Side-chain replacements in a minibinder against a DUF1259 protein

The target was a DUF1259 domain-containing protein from Bacillota, and the sequence used may represent just one domain of it.

Target sequence: MHSFYSTEDPDNEGRTLNLGETVILQEEINRFIFILRKKGILVTVLHNQWLFDEPRIMYIYFESIDKPLDFSRKVAEALEVLRETRVTF

The binding site lay mostly on beta strands, with neighbouring loops and part of a helix, and presented a mixture of hydrophobic, polar and charged side chains. The binder was a largely helical miniprotein of 91 residues.

Starting binder sequence: LNFAPVFRSEEAKDQIKLMKKYFAGKKNPLIKQAGKEFVDAVENDASDKEIDQAHGRLRAAVFKKMPPSDKGADKGFQSIIASMIEAADNQ

Backbone model:
């Protein structure tokens, strides 16, 4: 599950401040952060969900100045890479 | 976790420049000032604590002006956790 927010006041190039939040598995954190950083998105908050040790769930926040659609596409691509590279047995 | 080093990193420099430009153009004085304080803290190499606090104030100012957080996302989060627990029990 993830949520995206954009400010209502775009600049002259249509860019806003965009904030995303999602839950992610602990084993996926490093890869997700790496992909976001390559797309120019800043990871700003990471914390544990202390109520559950298994599966280990992390809450991650990330943000950028982008056009809202560009932000959404970058994040969707990052989430899709995780699904494509997840090991399944 | 302390994220102030992320804001000072080489990967962040382009975003800090965009934030500087973006917030300089804002009409809302609370958002403009919070953005300026954050960018100034990063550019002046303020302490990790000062940068994190300035970012927190910026998020608070911007969050008040963003659409409400998706209440369905909060309920959906609890549903995702319940589903993960069910999957673990069946494994």
């Amino acid at each position: 599950m993830h949520s995206f927010y954009s400010t209502e006041d775009p600049d002259n190039e249509g860019r806003t401040l965009n904030l995303g939040e999602t839950v992610i598995l602990q084993e996926e954190i490093n890869r997700f952060i790496f992909i976001l950083r390559k797309k120019g998105i800043l990871v700003t908050v990471l914390h544990n969900q202390w109520l559950f040790d298994e599966p280990r769930i992390m809450y991650i926040y990330f943000e950028s100045i982008d056009k809202p659609l560009d932000f959404s596409r970058k994040v969707a691509e990052a989430l899709e890479v995780l699904r494509e590279t997840r090991v399944t047995f | 976790l302390n994220f102030a080093p992320v804001f000072r990193s080489e990967e962040a420099k382009d975003q800090i420049k965009l934030m500087k430009k973006y917030f300089a153009g804002k009409k809302n004085p609370l958002i403009k000032q919070a953005g300026k304080e954050f960018v100034d803290a990063v550019e002046n190499d303020a302490s990790d604590k000062e940068i994190d606090q300035a970012h927190g104030r910026l998020r608070a100012a911007v969050f008040k002006k963003m659409p409400p957080s998706d209440k369905g996302a909060d309920k959906g989060f609890q549903s995702i956790i319940a589903s993960m627990i069910e999957a673990a029990d069946n494994q």

Nothing was measured at the bench: the structures and the effects on binding were all computed predictions. Each mutant was made from and compared with the parent, meaning the best design up to that point. Replacements such as K65Q always refer to the binder.

1. K65Q, in helix 4, left predicted binding about the same. Lys65 had no consistent contact with the target, and the glutamine only grazed target Tyr5. The binder shifted, bringing its Tyr22 and Phe23 against target Leu17 and its Val62 against target Tyr5, but these new contacts gave no net advantage. The starting design remained the parent.

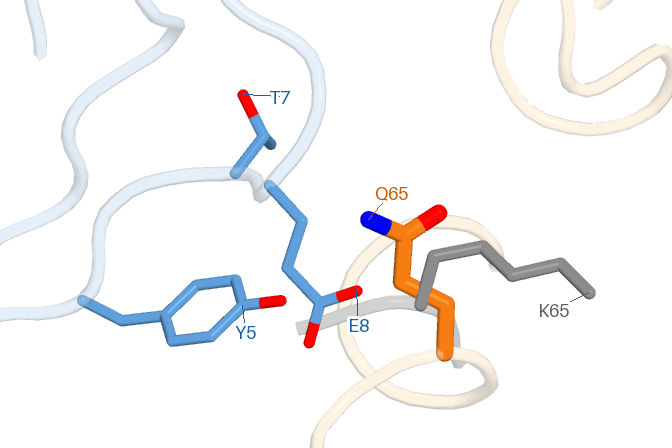
K65Q is shown with the old side chain in gray, the new one in orange, and target Tyr5, Thr7 and Glu8 in blue. These views use one predicted model apiece and draw its polar contacts as dashes; the discussion ignores those that don't recur across predictions.

2. L18Q, in helix 2, was predicted to impair binding. Both leucine and glutamine lay against target Ile65, although the binder's pose changed. A polar amide is generally a poorer partner for isoleucine than a hydrocarbon side chain is, so the contact probably survived in a less favourable form. The replacement was dropped.

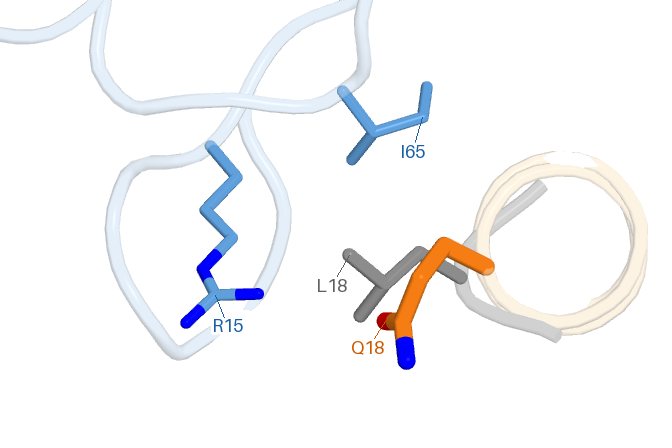
L18Q is shown beside target Arg15 and Ile65.

3. Y22M in helix 2 and the loop replacement S69T together weakened predicted binding. Binder Tyr22 had hydrogen-bonded to target Thr7 and the backbone of target Asp9 while resting against target Thr16 and Ile65; binder Ser69 had no lasting contact. The mutant could not be placed reliably on the target, so its contacts were unknown. Losing the tyrosine's ring and hydroxyl seemed the likelier cause, but the replacements were not separated, and neither was kept.

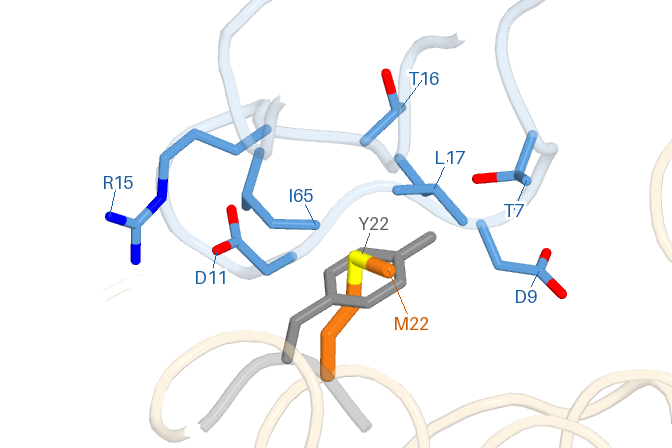
Y22M is shown among target residues including Thr7, Asp9, Thr16 and Ile65.

4. Combining L18F in helix 2 with K26Q in the following loop was predicted to impair binding. Phenylalanine retained the leucine's contact with target Ile65. Binder Lys26 had made a salt bridge and a hydrogen bond with target Asp9, which the glutamine scarcely reached. The pose also moved, and binder Gln15 traded its hydrogen bond to the backbone of target Ile65 for one to target Glu63. The bulkier ring, the missing lysine or both could have been responsible. The parent was retained.

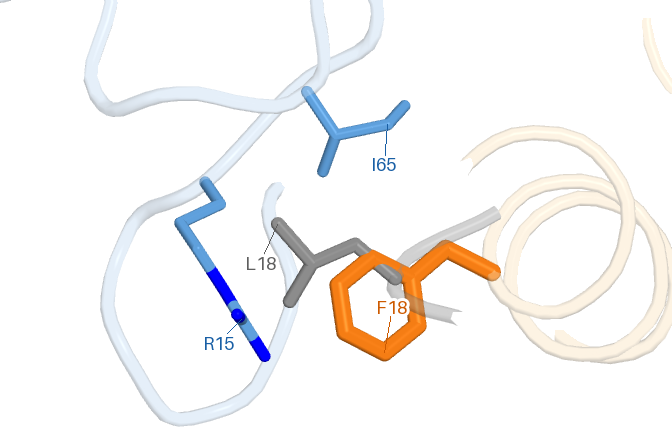
L18F is shown with target Arg15 and Ile65.

5. R59M, in helix 4, was predicted to improve binding. The arginine had leaned on target Tyr61, whereas the methionine settled against target Leu17 and Leu19. A flexible, uncharged side chain plausibly suited this hydrophobic stretch of strand. The binder also repositioned, with its Tyr22 meeting target Asp11, its Phe77 meeting target Tyr5 and its Ile80 meeting target Tyr61, so some of the benefit may have been indirect. This mutant became the parent.

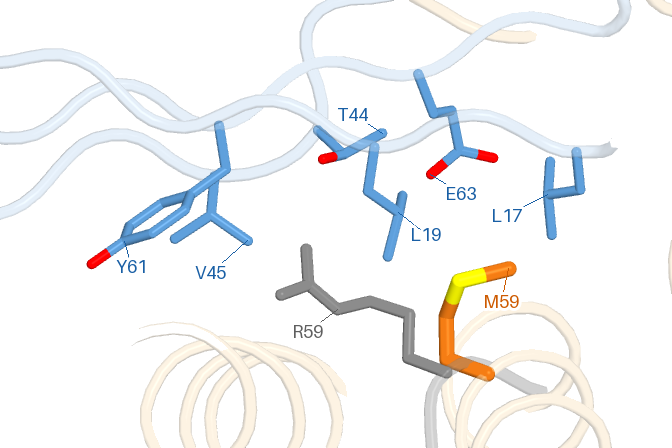
R59M is shown among target residues including Leu17, Leu19, Tyr61 and Glu63.

6. The loop replacement K26M made little difference to predicted binding. Methionine stayed against target Asp9 but gave up the lysine's salt bridge and its hydrogen bond to that residue's backbone. Binder Val62 moved from target Leu17 to target Tyr5 and Thr7. The ion pair was apparently dispensable in this parent, perhaps because charged groups also interact well with water. Lys26 was kept.

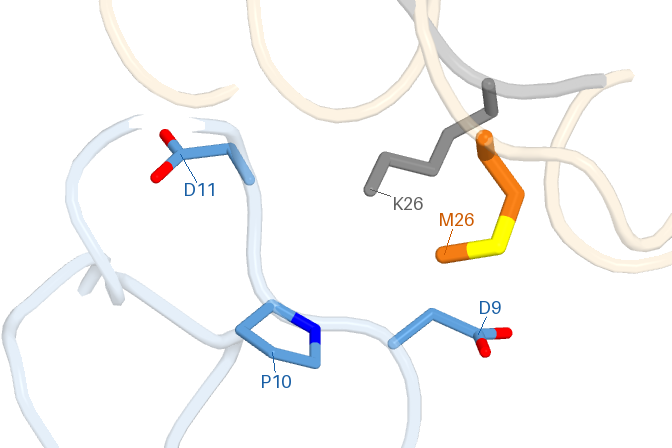
K26M is shown next to target Asp9, Pro10 and Asp11.

7. With F77M, in helix 5, predicted binding was essentially unchanged. The phenylalanine had touched target Phe4, Tyr5 and Leu19; methionine kept Tyr5 and Leu19, while binder Met59 lost its own contact with target Leu19. A flexible hydrophobic chain seemed an adequate substitute for the ring in this setting, and the parent stayed as it was.

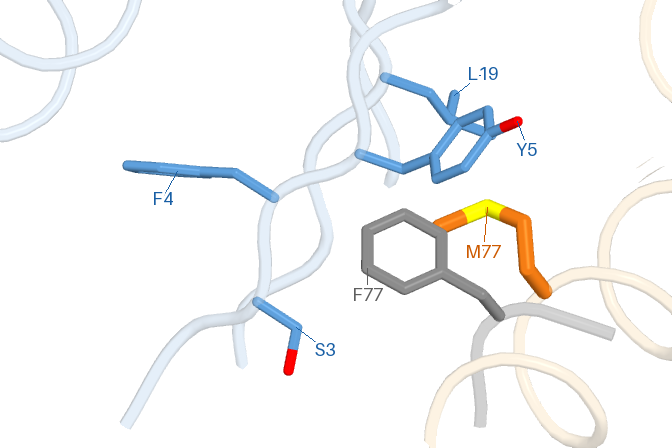
F77M is shown with target Ser3, Phe4, Tyr5 and Leu19.

8. Q15L in helix 2, paired with E86Y in helix 5, was predicted to be neutral for binding. Binder Gln15 had hydrogen-bonded to the backbone of target Gly40 and Ile65. Leucine could not do so, but it stayed against target Leu42, Ser64 and Ile65 and also reached target Glu63. Binder position 86 made no regular contact before or after. Added nonpolar contact may have offset the lost hydrogen bonds and looser packing around binder His55. Neither replacement was carried forward.

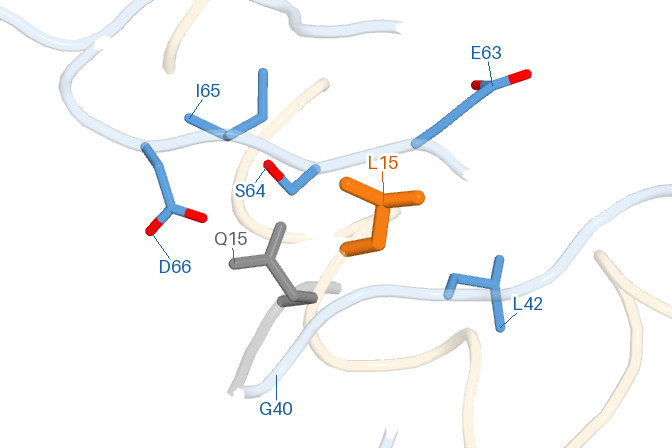
Q15L is shown with target residues including Gly40, Leu42, Ser64 and Ile65.

9. D74E in a loop and E86D in helix 5 had no appreciable effect on predicted binding. Binder Asp74 had only brushed target Ser3, and the glutamate found no stable partner. Neither acid at binder position 86 engaged the target. Both replacements preserved charge at positions with little or no contact, which probably explained the result, and they were set aside.

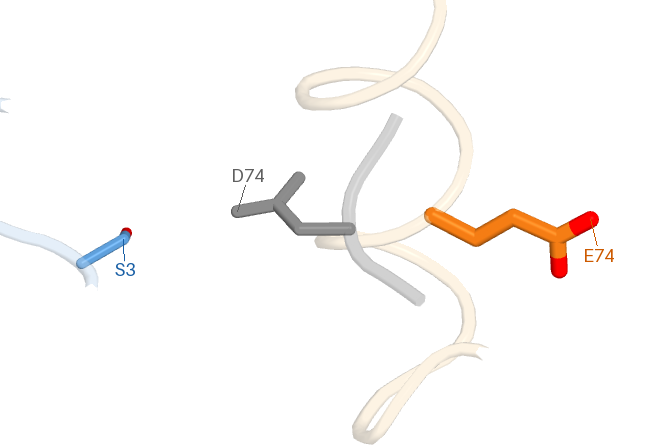
D74E is shown with target Ser3.

10. Predicted binding held level with I81V, in helix 5. Isoleucine and the smaller valine each made only glancing contact with target Leu19, and binder Met84 gained a contact with that leucine. Trimming a carbon from such a lightly engaged side chain appeared to cost little. The parent kept Ile81.

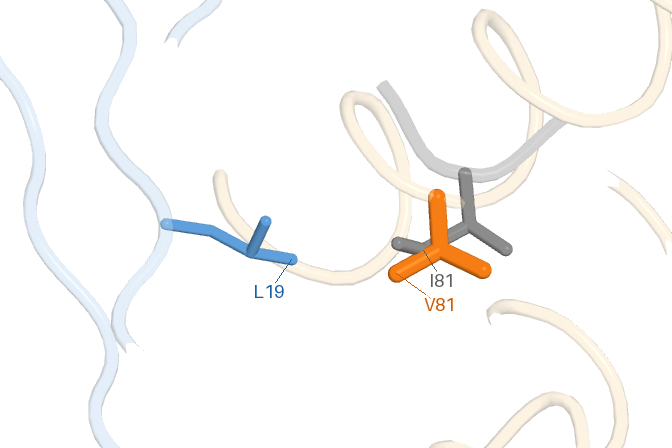
I81V is shown beside target Leu19.

11. The loop replacements S9D and M66Y were together predicted to improve binding. Binder Ser9 had hardly reached target Arg37, whereas the aspartate formed a salt bridge with it. Binder Met66 had rested on target Tyr5; the tyrosine lay along target Thr7, Glu8 and Asp9, hydrogen-bonded to that aspartate, and used its own backbone to hydrogen-bond to target Tyr5. Some contacts went, including the hydrogen bond from binder Tyr22 to target Thr7. Charge pairing and broader coverage of the target loop were both plausible contributors, which this mutant could not distinguish. It became the parent, carrying both replacements alongside R59M.

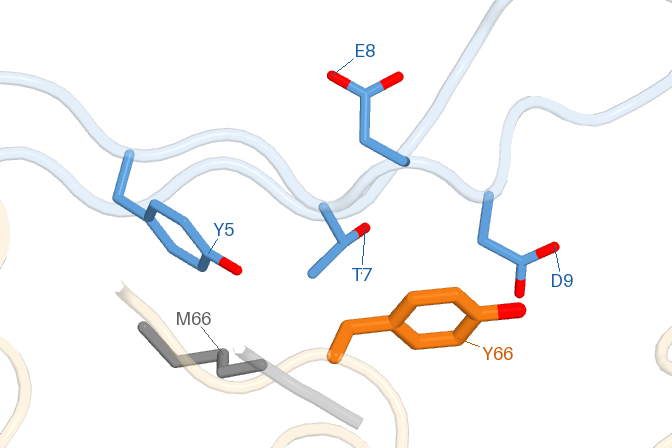
M66Y is shown with target Tyr5, Thr7, Glu8 and Asp9, with the old binder superimposed on the new pose.

12. V6L, in helix 1, was predicted neither to improve nor to impair binding. Valine had sat against target Leu42 and Val43, while the longer leucine touched target Arg37 on the helix instead. This looked like an even exchange of contacts, and Val6 stayed in the parent.

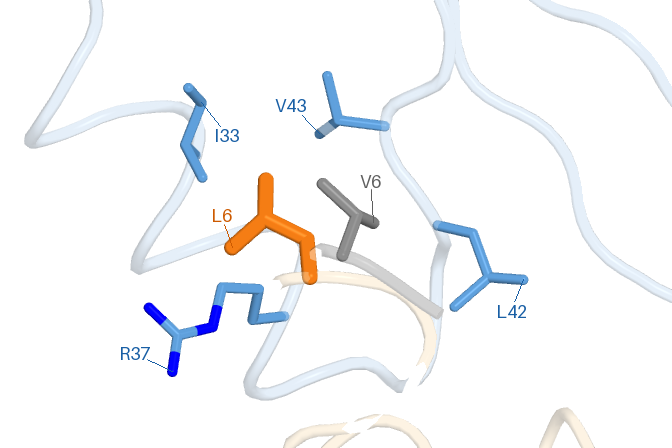
V6L is shown with target Ile33, Arg37, Leu42 and Val43.

13. F7L, also in helix 1, gave about the same predicted binding as the parent. The ring had covered target Leu42 and Thr44, but leucine reached only Leu42, with which binder Val6 lost contact. A smaller hydrophobic side chain seemed sufficient here, though it offered no gain and was not adopted.

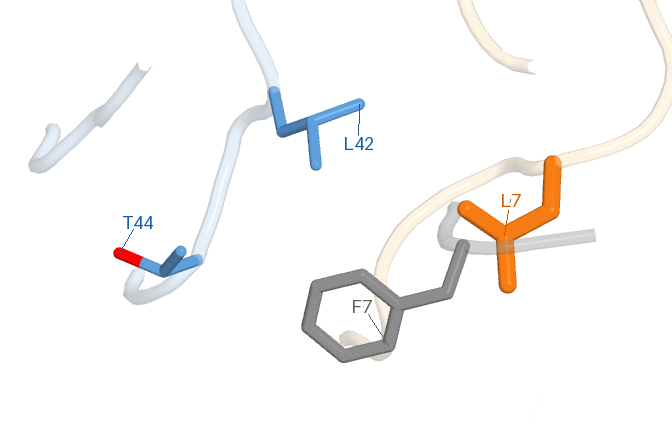
F7L is shown beside target Leu42 and Thr44.

14. F77M in helix 5, now made in the parent carrying S9D and M66Y, was predicted to improve binding. Here binder Phe77 had contacted target Ser3, Phe4, Tyr5, Leu19, Gly20, Glu21 and Tyr61. Methionine kept all but Glu21 and Tyr61. Meanwhile binder Asp74 gained a hydrogen bond to target Ser3, binder Met59 reached target Glu63, and binder Val62 returned to target Leu17. The same replacement had been neutral in mutant 7, when the ring was less surrounded, so methionine's flexibility may have become useful only in the closer fit. This mutant took over as the parent.

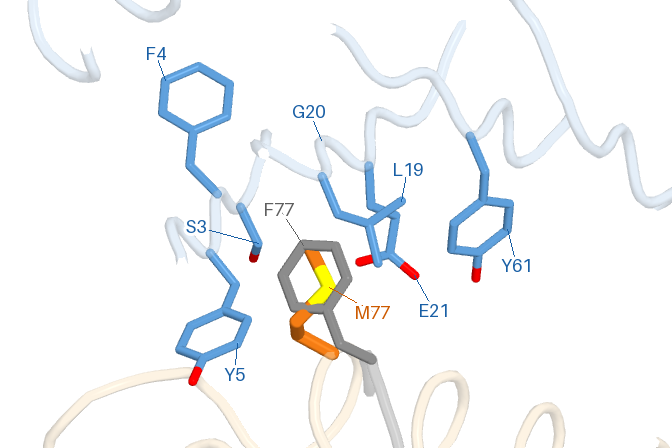
F77M is shown among target Ser3, Phe4, Tyr5, Leu19, Gly20, Glu21 and Tyr61.

15. Y66M, which restored the original loop residue, was predicted to impair binding. The tyrosine's hydrogen bonds to target Tyr5 and Asp9 and its broad contact with the target loop gave way to a faint touch on target Glu8. The pose shifted, and binder Tyr22 switched its hydrogen bond from target Thr16 to Thr7. Because S9D remained in place, this reversal isolated a contribution from Tyr66, probably through its ring and hydroxyl. The tyrosine was retained.

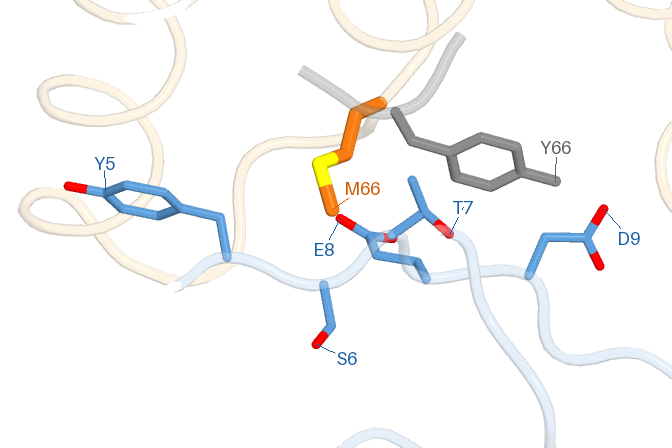
Y66M is shown along the target segment from Tyr5 to Asp9.

16. Predicted binding suffered with P67V, in the same loop. The backbone of binder Pro67 had hydrogen-bonded to target Tyr5, whereas valine made no persistent contact. Neighbouring Tyr66 of the binder lost its backbone hydrogen bond to target Tyr5 as well. Proline restricts backbone rotation, so it likely held the loop in a shape that presented these groups to the target. The replacement was discarded.

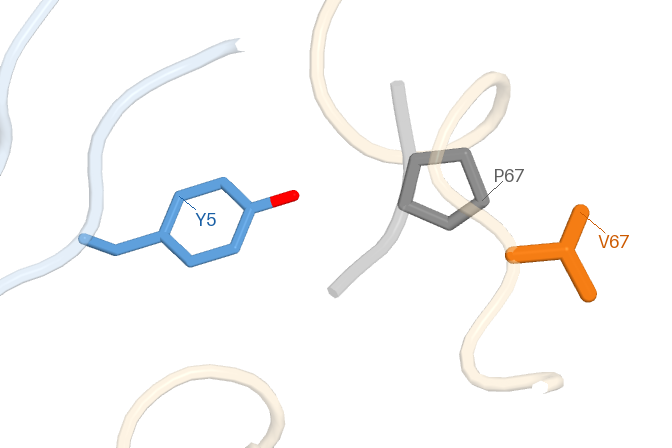
P67V is shown next to target Tyr5.

17. H55T in helix 4, together with the loop replacement G72R, was predicted to impair binding. Binder His55 had lain against target Thr44 and Glu63 and hydrogen-bonded to the glutamate; the shorter threonine touched target Val45 instead. Binder Gly72 had skimmed target Phe4 and Tyr5, and arginine found no lasting partner. Losing the histidine's interactions was a reasonable explanation, but replacing glycine can also strain a loop, and the effects were not separated. The parent was unchanged.

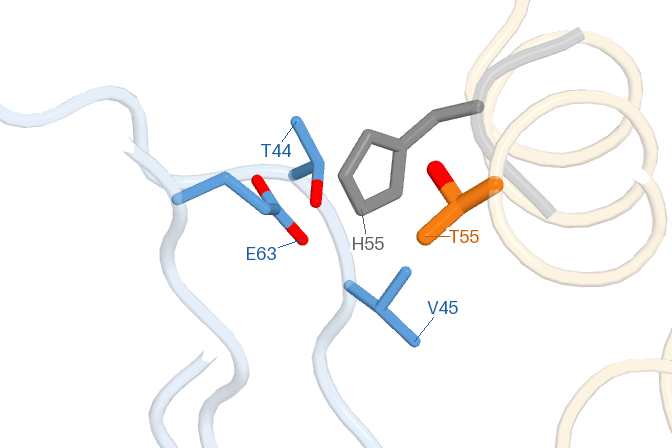
H55T is shown with target Thr44, Val45 and Glu63, with the old binder superimposed on the new pose.

The best design overall was mutant 14, which carried S9D, R59M, M66Y and F77M. It was predicted to bind far better than the starting design, and its interface was modelled with confidence.

Final binder sequence: LNFAPVFRDEEAKDQIKLMKKYFAGKKNPLIKQAGKEFVDAVENDASDKEIDQAHGRLMAAVFKKYPPSDKGADKGMQSIIASMIEAADNQ

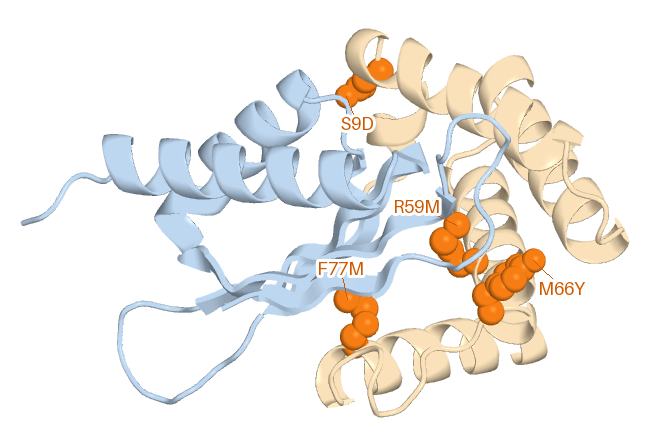
The final complex is shown with the target in pale blue, the binder in pale orange, and side chains that differ from the start as orange spheres.

Against this target, the predictions favoured flexible hydrophobic side chains over the strands: methionine at binder position 59 beside target Leu17 and, once S9D and M66Y were present, at position 77 beside target Tyr5 and Leu19. They also favoured tyrosine at binder position 66 along the acidic target loop, followed by proline at 67, with both backbones bonded to target Tyr5. An aspartate at binder position 9 paired with target Arg37, although its separate value was untested.

Elsewhere, the preferred designs kept binder Leu18 against target Ile65, binder Tyr22 as an aromatic hydrogen-bonding partner near target Asp9 and Thr16, and binder His55 bonded to target Glu63; the evidence for the latter two came only from double mutants. Binder Phe3 and Phe7 covered the region around target Leu42 and Thr44, with leucine tolerated at position 7.

The predictions argued against putting a polar amide at binder position 18, or giving up Tyr66 or Pro67 for a simple hydrophobic residue, and they showed no reward for conservative replacements at positions that hardly met the target. Those preferences depended on the surroundings, since a replacement that was neutral in one parent improved predicted binding in a later one.